User: What chemical problem does this site pose for a nanobody? The target is an HTH araC/xylS-type domain-containing protein from Gammaproteobacteria.

The target sequence is MRIAKPHQDELVQKVQKWLELHFHEQFSIEDLAQQFNVTLRTLIRHFNSALNLPPNRYLQAIRIEAAQKRLEETEHSIDVIMQAVGYQDPSSFRRLFRKKTGLTPLEYRRRFSRRL

The starting nanobody is QVKLQESGGGLVQPGGSLRLSCASSVPISSFNAMGWYRQAPGKQRELVAGIFSDGGTIYADSVKGRFTISRDDAKNTVFLQMNSLTTEDTAVYYCNAALIRGGRAVRYWGQGTQVTVSS

Structure prediction before any mutation:
């Protein structure tokens, strides 16, 4: 296994740490930039350089990962899980989940639930 | 073990073209993003182009319109088509893959391939 070289972008590290605790909350990427006292353009540039992922795609990835985990580990309804990871619109969540995973949330649960 | 292997670098005249390839030892569909960075002597490494699992792309301003990133999931390979090359494009080009796990980015790098643009 080749060892990955870590990035050392201090802004991105701070934002990632905040997102780990708050990804489920409602905010825009513009709000996030303002919270860290940078322009939106600066936040995007730093994320692209450090991670090859703009902030909105990074947030989507961690929310979908969290949804996958809850589908595997709990019996909570799809709507409860959707809200718990920060999505408010069921149609949009189902579409994004399928785009990212190849499966609907229900199909994903049927295949990967650990409670079977 | 994730392993990324670049190929396709070399010496080319200004105005010429090269195509870089990055083969992955694991399905590239498993990554959130793949892309190319470059580093010229005495300069910082910079993002050149990125491609996401859904096919979306990003490009550095300096290469827009000249470079095209693409992916072939069946071959586990990402490509960078570089056209209209100038001496300012001379650098080591590194393949990169990013995976979000536990809310953090895990990043994998190739060893790099030299691109030299010289008349």
């Amino acid at each position: 296994m080749r060892i990955a070289k870590p990035h050392q972008d201090e802004l991105v590290q701070k934002v990632q740490k905040w997102l780990e605790l708050h990804f489920h909350e409602q905010f825009s990427i513009e709000d996030l930039a303002q919270q860290f006292n940078v322009t939106l353009r600066t936040l995007i540039r730093h994320f692209n350089s450090a991670l090859n992922l703009p902030p909105n795609r990074y947030l989507q990835a961690i929310r979908i990962e969290a949804a996958q985990k809850r589908l595997e580990e709990t019996e909570h309804s799809i709507d409860v899980i959707m809200q718990a990871v920060g999505y408010q619109d069921p149609s949009s969540f189902r579409r994004l989940f399928r785009k990212k995973t190849g499966l609907t949330p229900l199909e994903y649960r049927r295949r990967f639930s650990r409670r079977l | 073990q994730v392993k990324l292997q670049e190929s396709g670098g070399g010496l080319v005249q200004p105005g010429g073209s090269l195509r870089l390839s990055c083969a992955s030892s694991v399905p590239i569909s498993s990554f959130n993003a793949m892309g190319w960075y470059r580093q010229a002597p005495g300069k910082q490494r910079e993002l050149v182009a990125g491609i996401f699992s859904d096919g979306g792309t990003i490009y550095a301003d300096s290469v827009k319109g000249r470079f095209t990133i693409s992916r072939d999931d069946a071959k586990n390979t990402v490509f960078l088509q570089m056209n209209s090359l100038t001496t300012e494009d001379t650098a080591v080009y590194y393949c990169n893959a990013a995976l979000i796990r536990g809310g953090r980015a895990v990043r994998y790098w190739g060893q790099g391939t030299q691109v030299t643009v010289s008349s």

Expert: The site spans helices and loops where greasy side chains lie among charges and exposed backbone groups. A binder has to cover the nonpolar parts while replacing the water it strips from the polar ones. All structures and binding changes here are computed predictions, with none observed in an experiment. Numbering runs sequentially along each chain, without an antibody scheme, and mutations are always in the nanobody.

User: What happens on changing alanine 105 to serine, in CDR3?

Expert: It is predicted to be damaging. Ala105 rests against target Leu51, and a hydroxyl may suit that greasy neighbor poorly. The variant has no reliable pose, so this explanation is tentative.

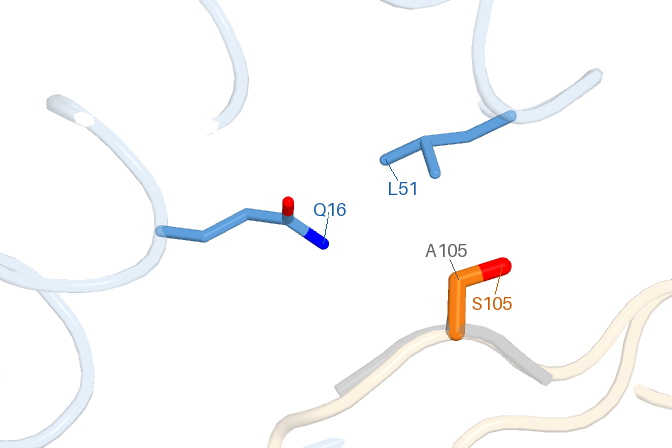
Alanine 105 to serine near target Gln16 and Leu51, with the old side chain gray, the new one orange and target residues blue. In every panel, a dashed line is a polar contact in that particular model; some don't hold up in repeat predictions, and the text doesn't count them.

User: And arginine 101 to tyrosine, in the same loop?

Expert: The modelled interface deteriorates. Arg101 only grazes target Glu65. Losing a positive charge near that acid could matter, but the variant's placement is too uncertain to tell.

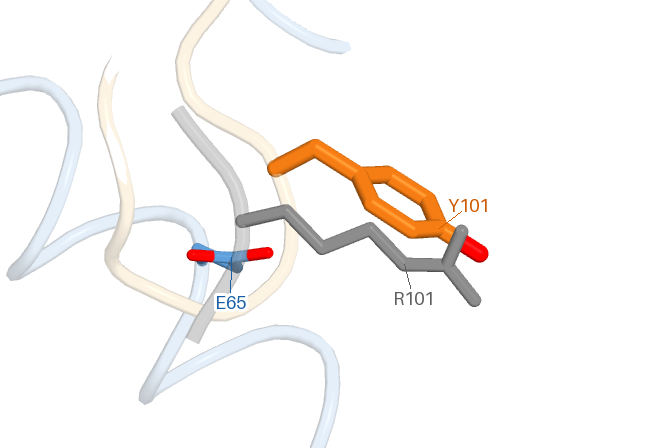
Arginine 101 to tyrosine beside target Glu65.

User: What about arginine 107 to leucine, also in CDR3?

Expert: This is predicted to boost binding greatly. Arg107 hydrogen bonds to the backbone of target Ala50, whereas Leu107 pairs its own backbone with that of target Lys5. The nanobody's Ile100 also gains contact with target Glu65. A shorter, uncharged side chain may let the main chains approach more easily. This becomes the best design so far.

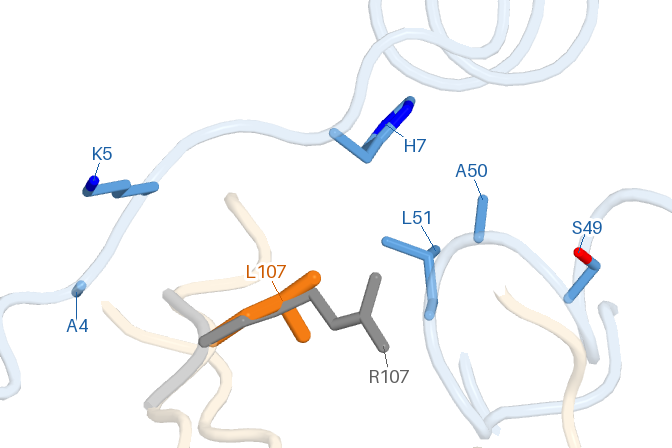
Arginine 107 to leucine near target Lys5, His7, Ala50 and Leu51.

User: Building on that, how does isoleucine 100 to leucine fare?

Expert: The modelled interaction gets much weaker. Both CDR3 side chains touch target Leu53, Tyr58 and Ala61, but only isoleucine also reaches Ile62 and Glu65. Since they are isomers, the shape of the branching probably matters.

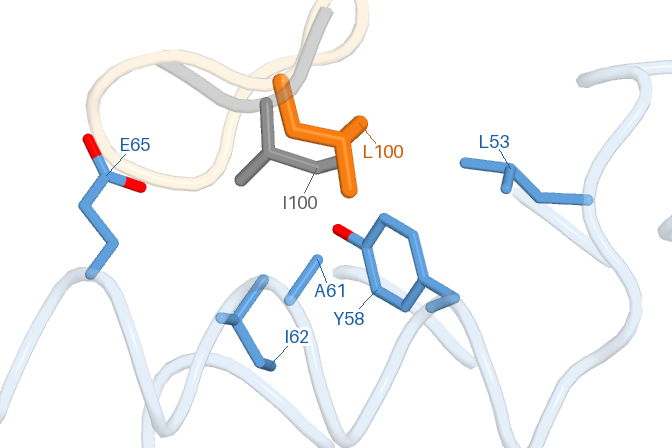
Isoleucine 100 to leucine among target Leu53, Tyr58, Ala61, Ile62 and Glu65.

User: What does asparagine 96 to tyrosine do, at the base of CDR3?

Expert: It is predicted to be severely damaging, and no dependable pose emerges. Asn96 lightly touches target Asn52, so there may be too little room for a ring.

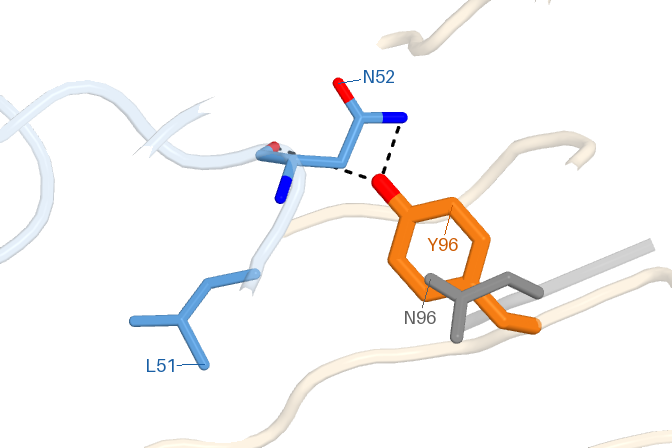
Asparagine 96 to tyrosine near target Leu51 and Asn52.

User: How about glycine 103 to phenylalanine, in CDR3?

Expert: The modelled interface improves. Gly103 offers backbone hydrogen bonds to target Tyr58 and Glu65. Phe103 keeps the Tyr58 bond and lays its ring against target Glu20, Phe23 and Ile62. Covering that patch apparently outweighs losing the Glu65 bond and the contacts of the nanobody's Ile100 with target Ile62 and Glu65. Phe103 joins Leu107 in the best design so far.

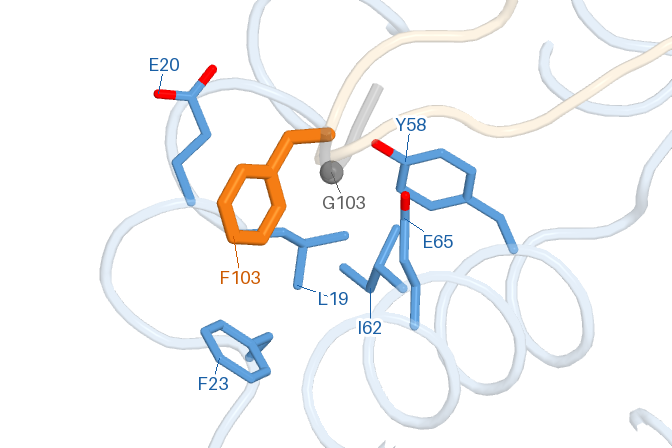
Glycine 103 to phenylalanine among target Glu20, Phe23, Tyr58, Ile62 and Glu65.

User: Suppose we combine glycine 35 to arginine, glycine 56 to methionine, arginine 104 to glutamine and leucine 107 to methionine?

Expert: Together they are predicted to diminish binding sharply. In CDR1, Arg35 adds hydrogen bonds to target Asn48 and Asn52, but the nanobody's Met34 loses its backbone bond to Asn52, and its Ala33 leaves target Asn52 and Leu53. Met107 trades target His7 for Ala4 and Asn52, while positions 56 and 104 stay peripheral. Crowding around target Asn52 is plausible, though no mutation is isolated.

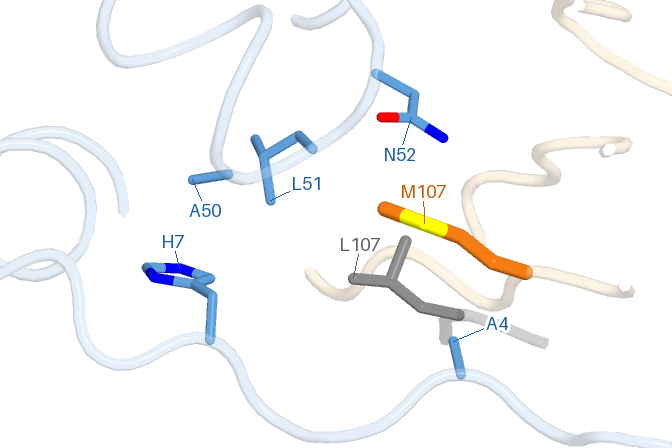
Leucine 107 to methionine near target Ala4, His7, Leu51 and Asn52.

User: What of phenylalanine 31 to leucine, arginine 101 to proline, phenylalanine 103 to glycine and valine 106 to tyrosine together?

Expert: The modelled interaction becomes far weaker. Gly103 gives up the ring's packing on target Glu20, Phe23 and Ile62, which probably contributes. Pro101 still skims target Glu65 but may constrain the loop. Tyr106 gains target Ala4, and position 31 has no lasting contact either way.

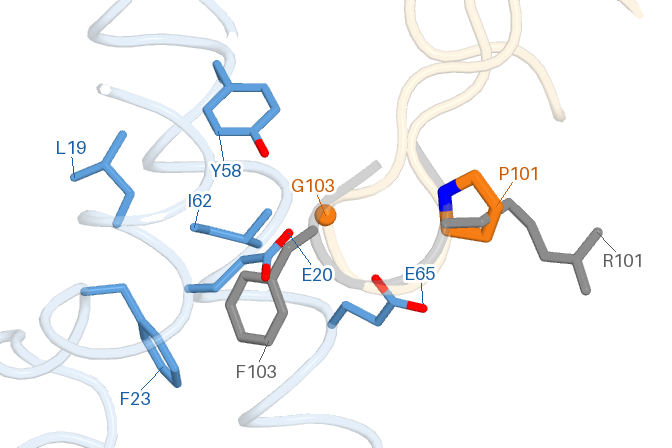
Phenylalanine 103 to glycine and arginine 101 to proline near target Glu20, Phe23, Ile62 and Glu65.

User: What if we change leucine 107 to arginine now?

Expert: That is predicted to be damaging. In the best design so far, Leu107 lies against target His7 and Leu51. Arginine keeps His7 and regains the bond to the target's Ala50 backbone, but loses Leu51. Nonpolar contact seems worth more here than that bond.

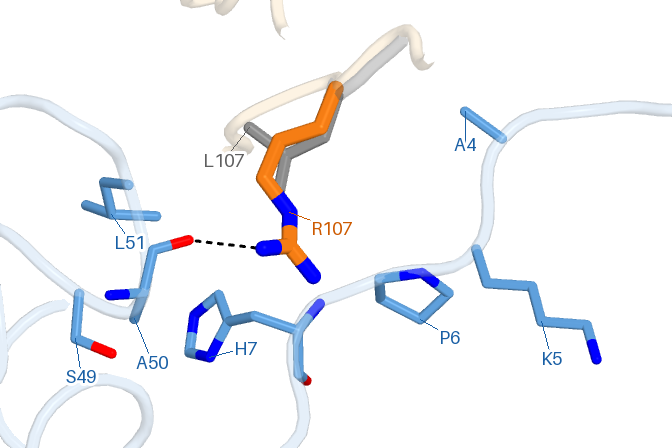
Leucine 107 to arginine near target His7, Ala50 and Leu51.

User: And phenylalanine 103 to asparagine?

Expert: The modelled interface deteriorates. Asn103 retains the backbone bond to target Tyr58 and still touches Glu20 and Ile62, but misses the target's Phe23. A small polar amide is probably a poor substitute for ring-against-ring packing.

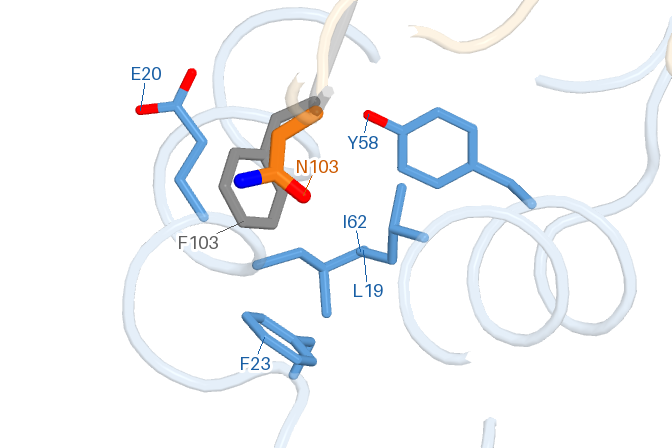
Phenylalanine 103 to asparagine near target Glu20, Phe23, Tyr58 and Ile62.

User: How does alanine 33 to threonine do, in CDR1?

Expert: It is predicted to be tolerated, with essentially no change. Thr33 keeps alanine's packing on target Asn52 and Leu53 and adds hydrogen bonds to the side chain and backbone of Asn52. These may merely repay the cost of removing water from the hydroxyl. The mutation is not carried forward from this variant.

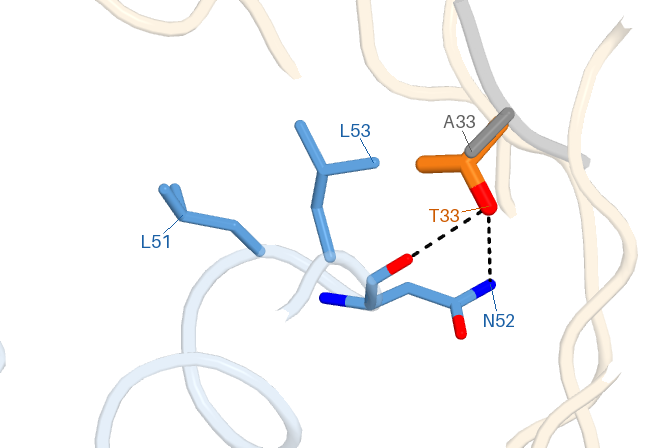
Alanine 33 to threonine beside target Leu51, Asn52 and Leu53.

User: Take glycine 102 to isoleucine, phenylalanine 103 to valine, leucine 107 to tyrosine and tyrosine 108 to histidine. What follows?

Expert: Predicted binding drops steeply, with no trustworthy pose. The set alters Gly102, whose backbone bonds to target Glu65, and Tyr108, which brushes target Ala4. It also replaces Phe103 and Leu107, both favored earlier. Their loss may contribute, but the blame cannot be divided.

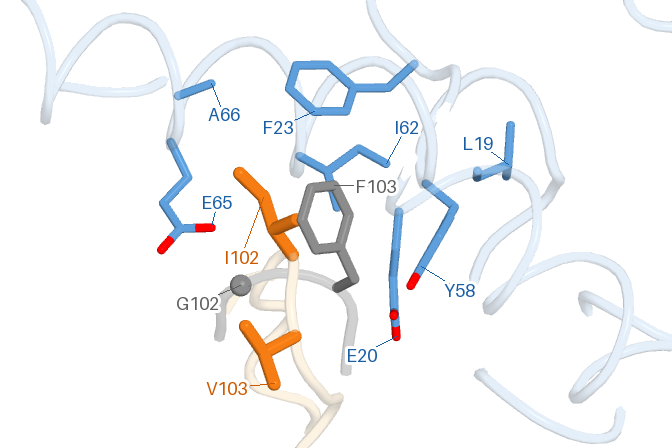
Glycine 102 to isoleucine and phenylalanine 103 to valine near target Phe23, Tyr58, Ile62 and Glu65.

User: What about alanine 98 to leucine, in CDR3?

Expert: The modelled interaction is about as strong as before. Ala98 hardly reaches target Leu51, while Leu98 packs against both Leu51 and Leu53. However, the nanobody's Ala33 and Ile100 lose their hold on target Leu53, so the packing seems simply redistributed. Alanine stays.

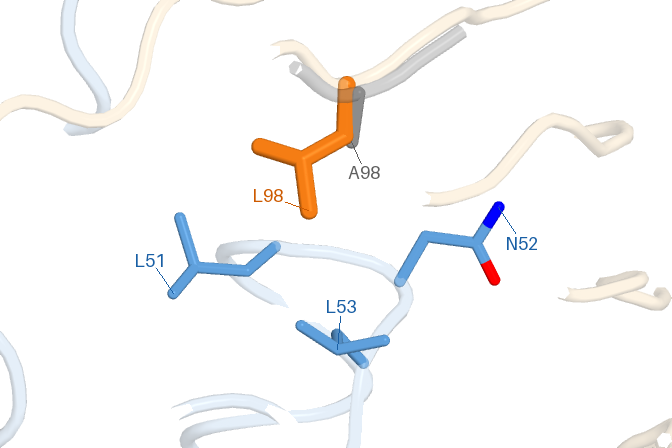
Alanine 98 to leucine near target Leu51, Asn52 and Leu53.

User: And aspartate 54 to asparagine, in CDR2?

Expert: This is predicted to diminish binding. Asp54 forms salt bridges with target Arg57 and Lys99, whereas the neutral amide keeps only a hydrogen bond to Arg57. With shape nearly unchanged, the lost charge is the likely cause.

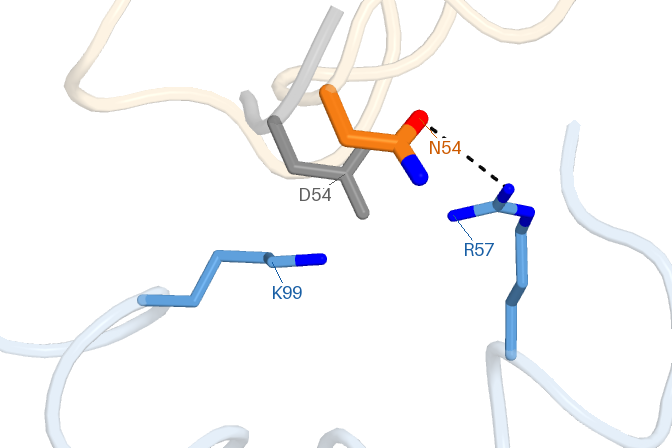
Aspartate 54 to asparagine beside target Arg57 and Lys99.

User: How does arginine 104 to leucine compare?

Expert: It is predicted to be tolerated, making no real difference. Arg104 only brushes target Gln16 and Tyr58, and leucine makes no consistent contact, so this CDR3 side chain seems to contribute little. The best design so far is unchanged.

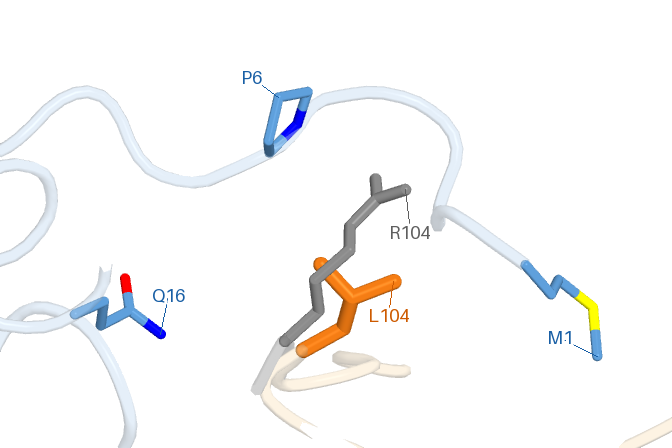
Arginine 104 to leucine near target Met1, Pro6 and Gln16.

User: What about glycine 35 to tyrosine, aspartate 54 to glutamine, arginine 101 to leucine and glycine 102 to histidine?

Expert: The modelled interface deteriorates badly, and the pose is unreliable. The set removes the acid facing target Arg57 and Lys99, adds bulk near target Asn52, and changes both residues beside target Glu65. Any of these could contribute.

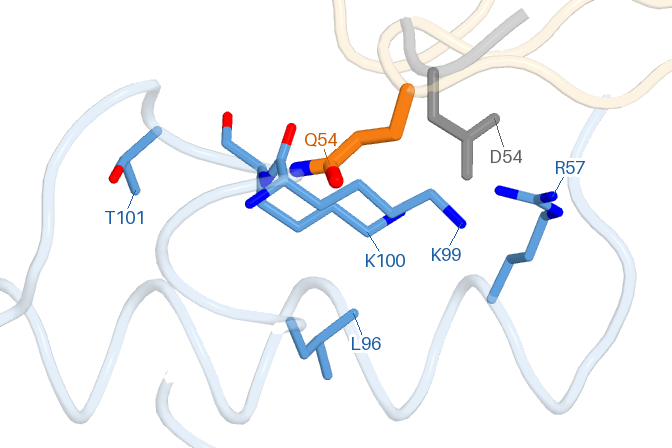
Aspartate 54 to glutamine near target Arg57 and Lys99, with the variant overlaid on the earlier design's pose.

User: And glycine 102 to alanine, phenylalanine 103 to tryptophan, leucine 107 to methionine and tyrosine 108 to arginine?

Expert: This combination is predicted to be highly damaging. Ala102 keeps its backbone bond to target Glu65, and Trp103 preserves the ring's contacts while adding its own bond to Glu65. Met107 loses target His7, and Arg108 loses a faint touch on target Ala4. Such modest changes do not explain so large a decline.

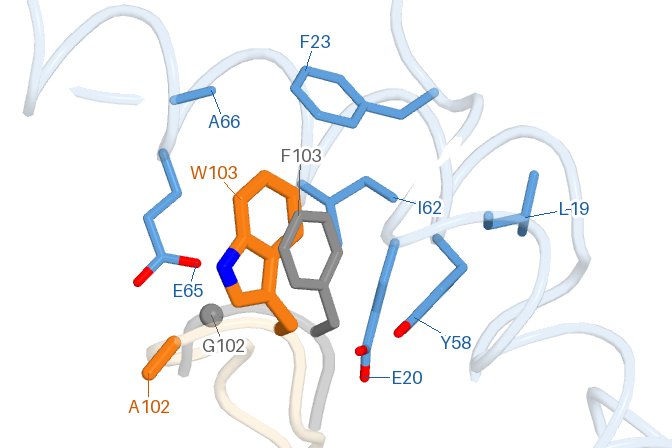
Phenylalanine 103 to tryptophan and glycine 102 to alanine near target Glu20, Phe23, Tyr58, Ile62 and Glu65.

User: What comes of phenylalanine 52 to arginine, asparagine 96 to tyrosine, isoleucine 100 to phenylalanine and phenylalanine 103 to valine?

Expert: The modelled interaction gets much weaker, with no credible pose. In CDR2, Phe52 covers target Leu53, Pro54 and Arg57, where arginine could meet a like charge. Asn96, which now hydrogen bonds to target Asn52, takes a mutation already unfavorable alone. The packing residues Ile100 and Phe103 change too, so the causes remain entangled.

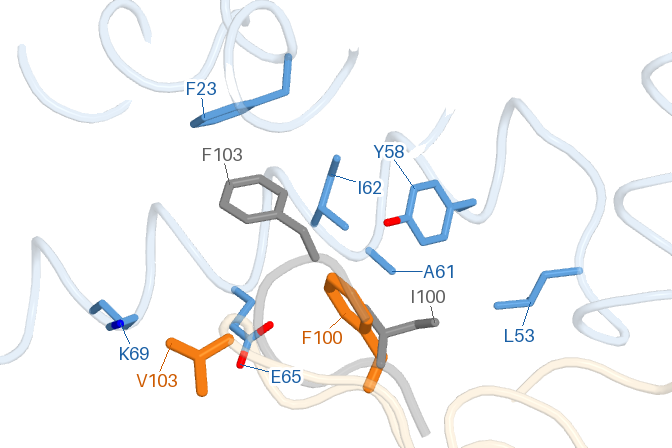
Isoleucine 100 to phenylalanine and phenylalanine 103 to valine near target Phe23, Leu53, Tyr58 and Ile62, overlaid on the earlier design's pose.

User: How about alanine 33 to threonine, isoleucine 58 to leucine, alanine 98 to valine and glycine 102 to arginine?

Expert: The set is predicted to be advantageous. Thr33 again hydrogen bonds to target Asn52, Leu58 keeps isoleucine's contact with target Asn48, and Val98 grazes target Leu51 and Asn52. Arg102 retains the backbone bond to target Glu65, while the nanobody's Arg101 gains a salt bridge to that acid. The bridge may help, but no single mutation can be credited, and Thr33 alone is neutral. All four are kept.

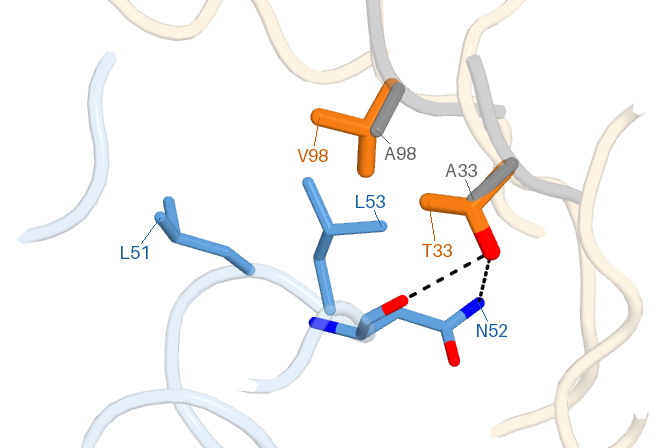
Alanine 33 to threonine and alanine 98 to valine near target Leu51, Asn52 and Leu53.

User: Which design is best overall?

Expert: That last variant, which carries Thr33, Leu58, Val98, Arg102, Phe103 and Leu107. It has a confidently modelled interface and is predicted to bind far better than the start.

Its sequence is QVKLQESGGGLVQPGGSLRLSCASSVPISSFNTMGWYRQAPGKQRELVAGIFSDGGTLYADSVKGRFTISRDDAKNTVFLQMNSLTTEDTAVYYCNAVLIRRFRAVLYWGQGTQVTVSS

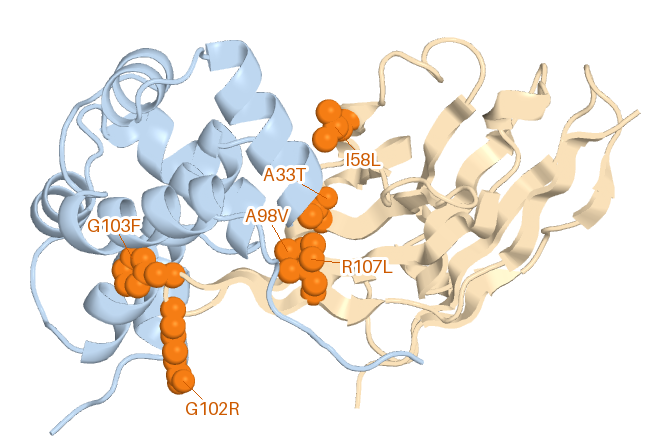
The final complex, with the target pale blue, the nanobody pale orange and side chains differing from the start as orange spheres.

User: So what does this target want from a binder?

Expert: The predictions favor well-fitted nonpolar side chains in CDR3: phenylalanine at 103 against target Phe23 and Ile62, isoleucine at 100 on target Leu53, Tyr58 and Ala61, and leucine at 107 by target His7, its backbone paired with Lys5. In CDR2, they favor an acid at 54 facing target Arg57 and Lys99.

The best model also has Phe52 covering target Leu53 and Pro54, Arg101 pairing with target Glu65, and Thr33, Tyr37 and the Met34 backbone hydrogen bonding to target Asn52, though their separate worth is less certain.

The predictions argue against leucine at 100, glycine or asparagine at 103, arginine at 107, neutralizing 54, serine at 105, and tyrosine at 96 or 101. Bulk at 35 is suspect, but appears only in combinations. Extra contacts alone promise little here, especially when they displace those a neighbor already makes.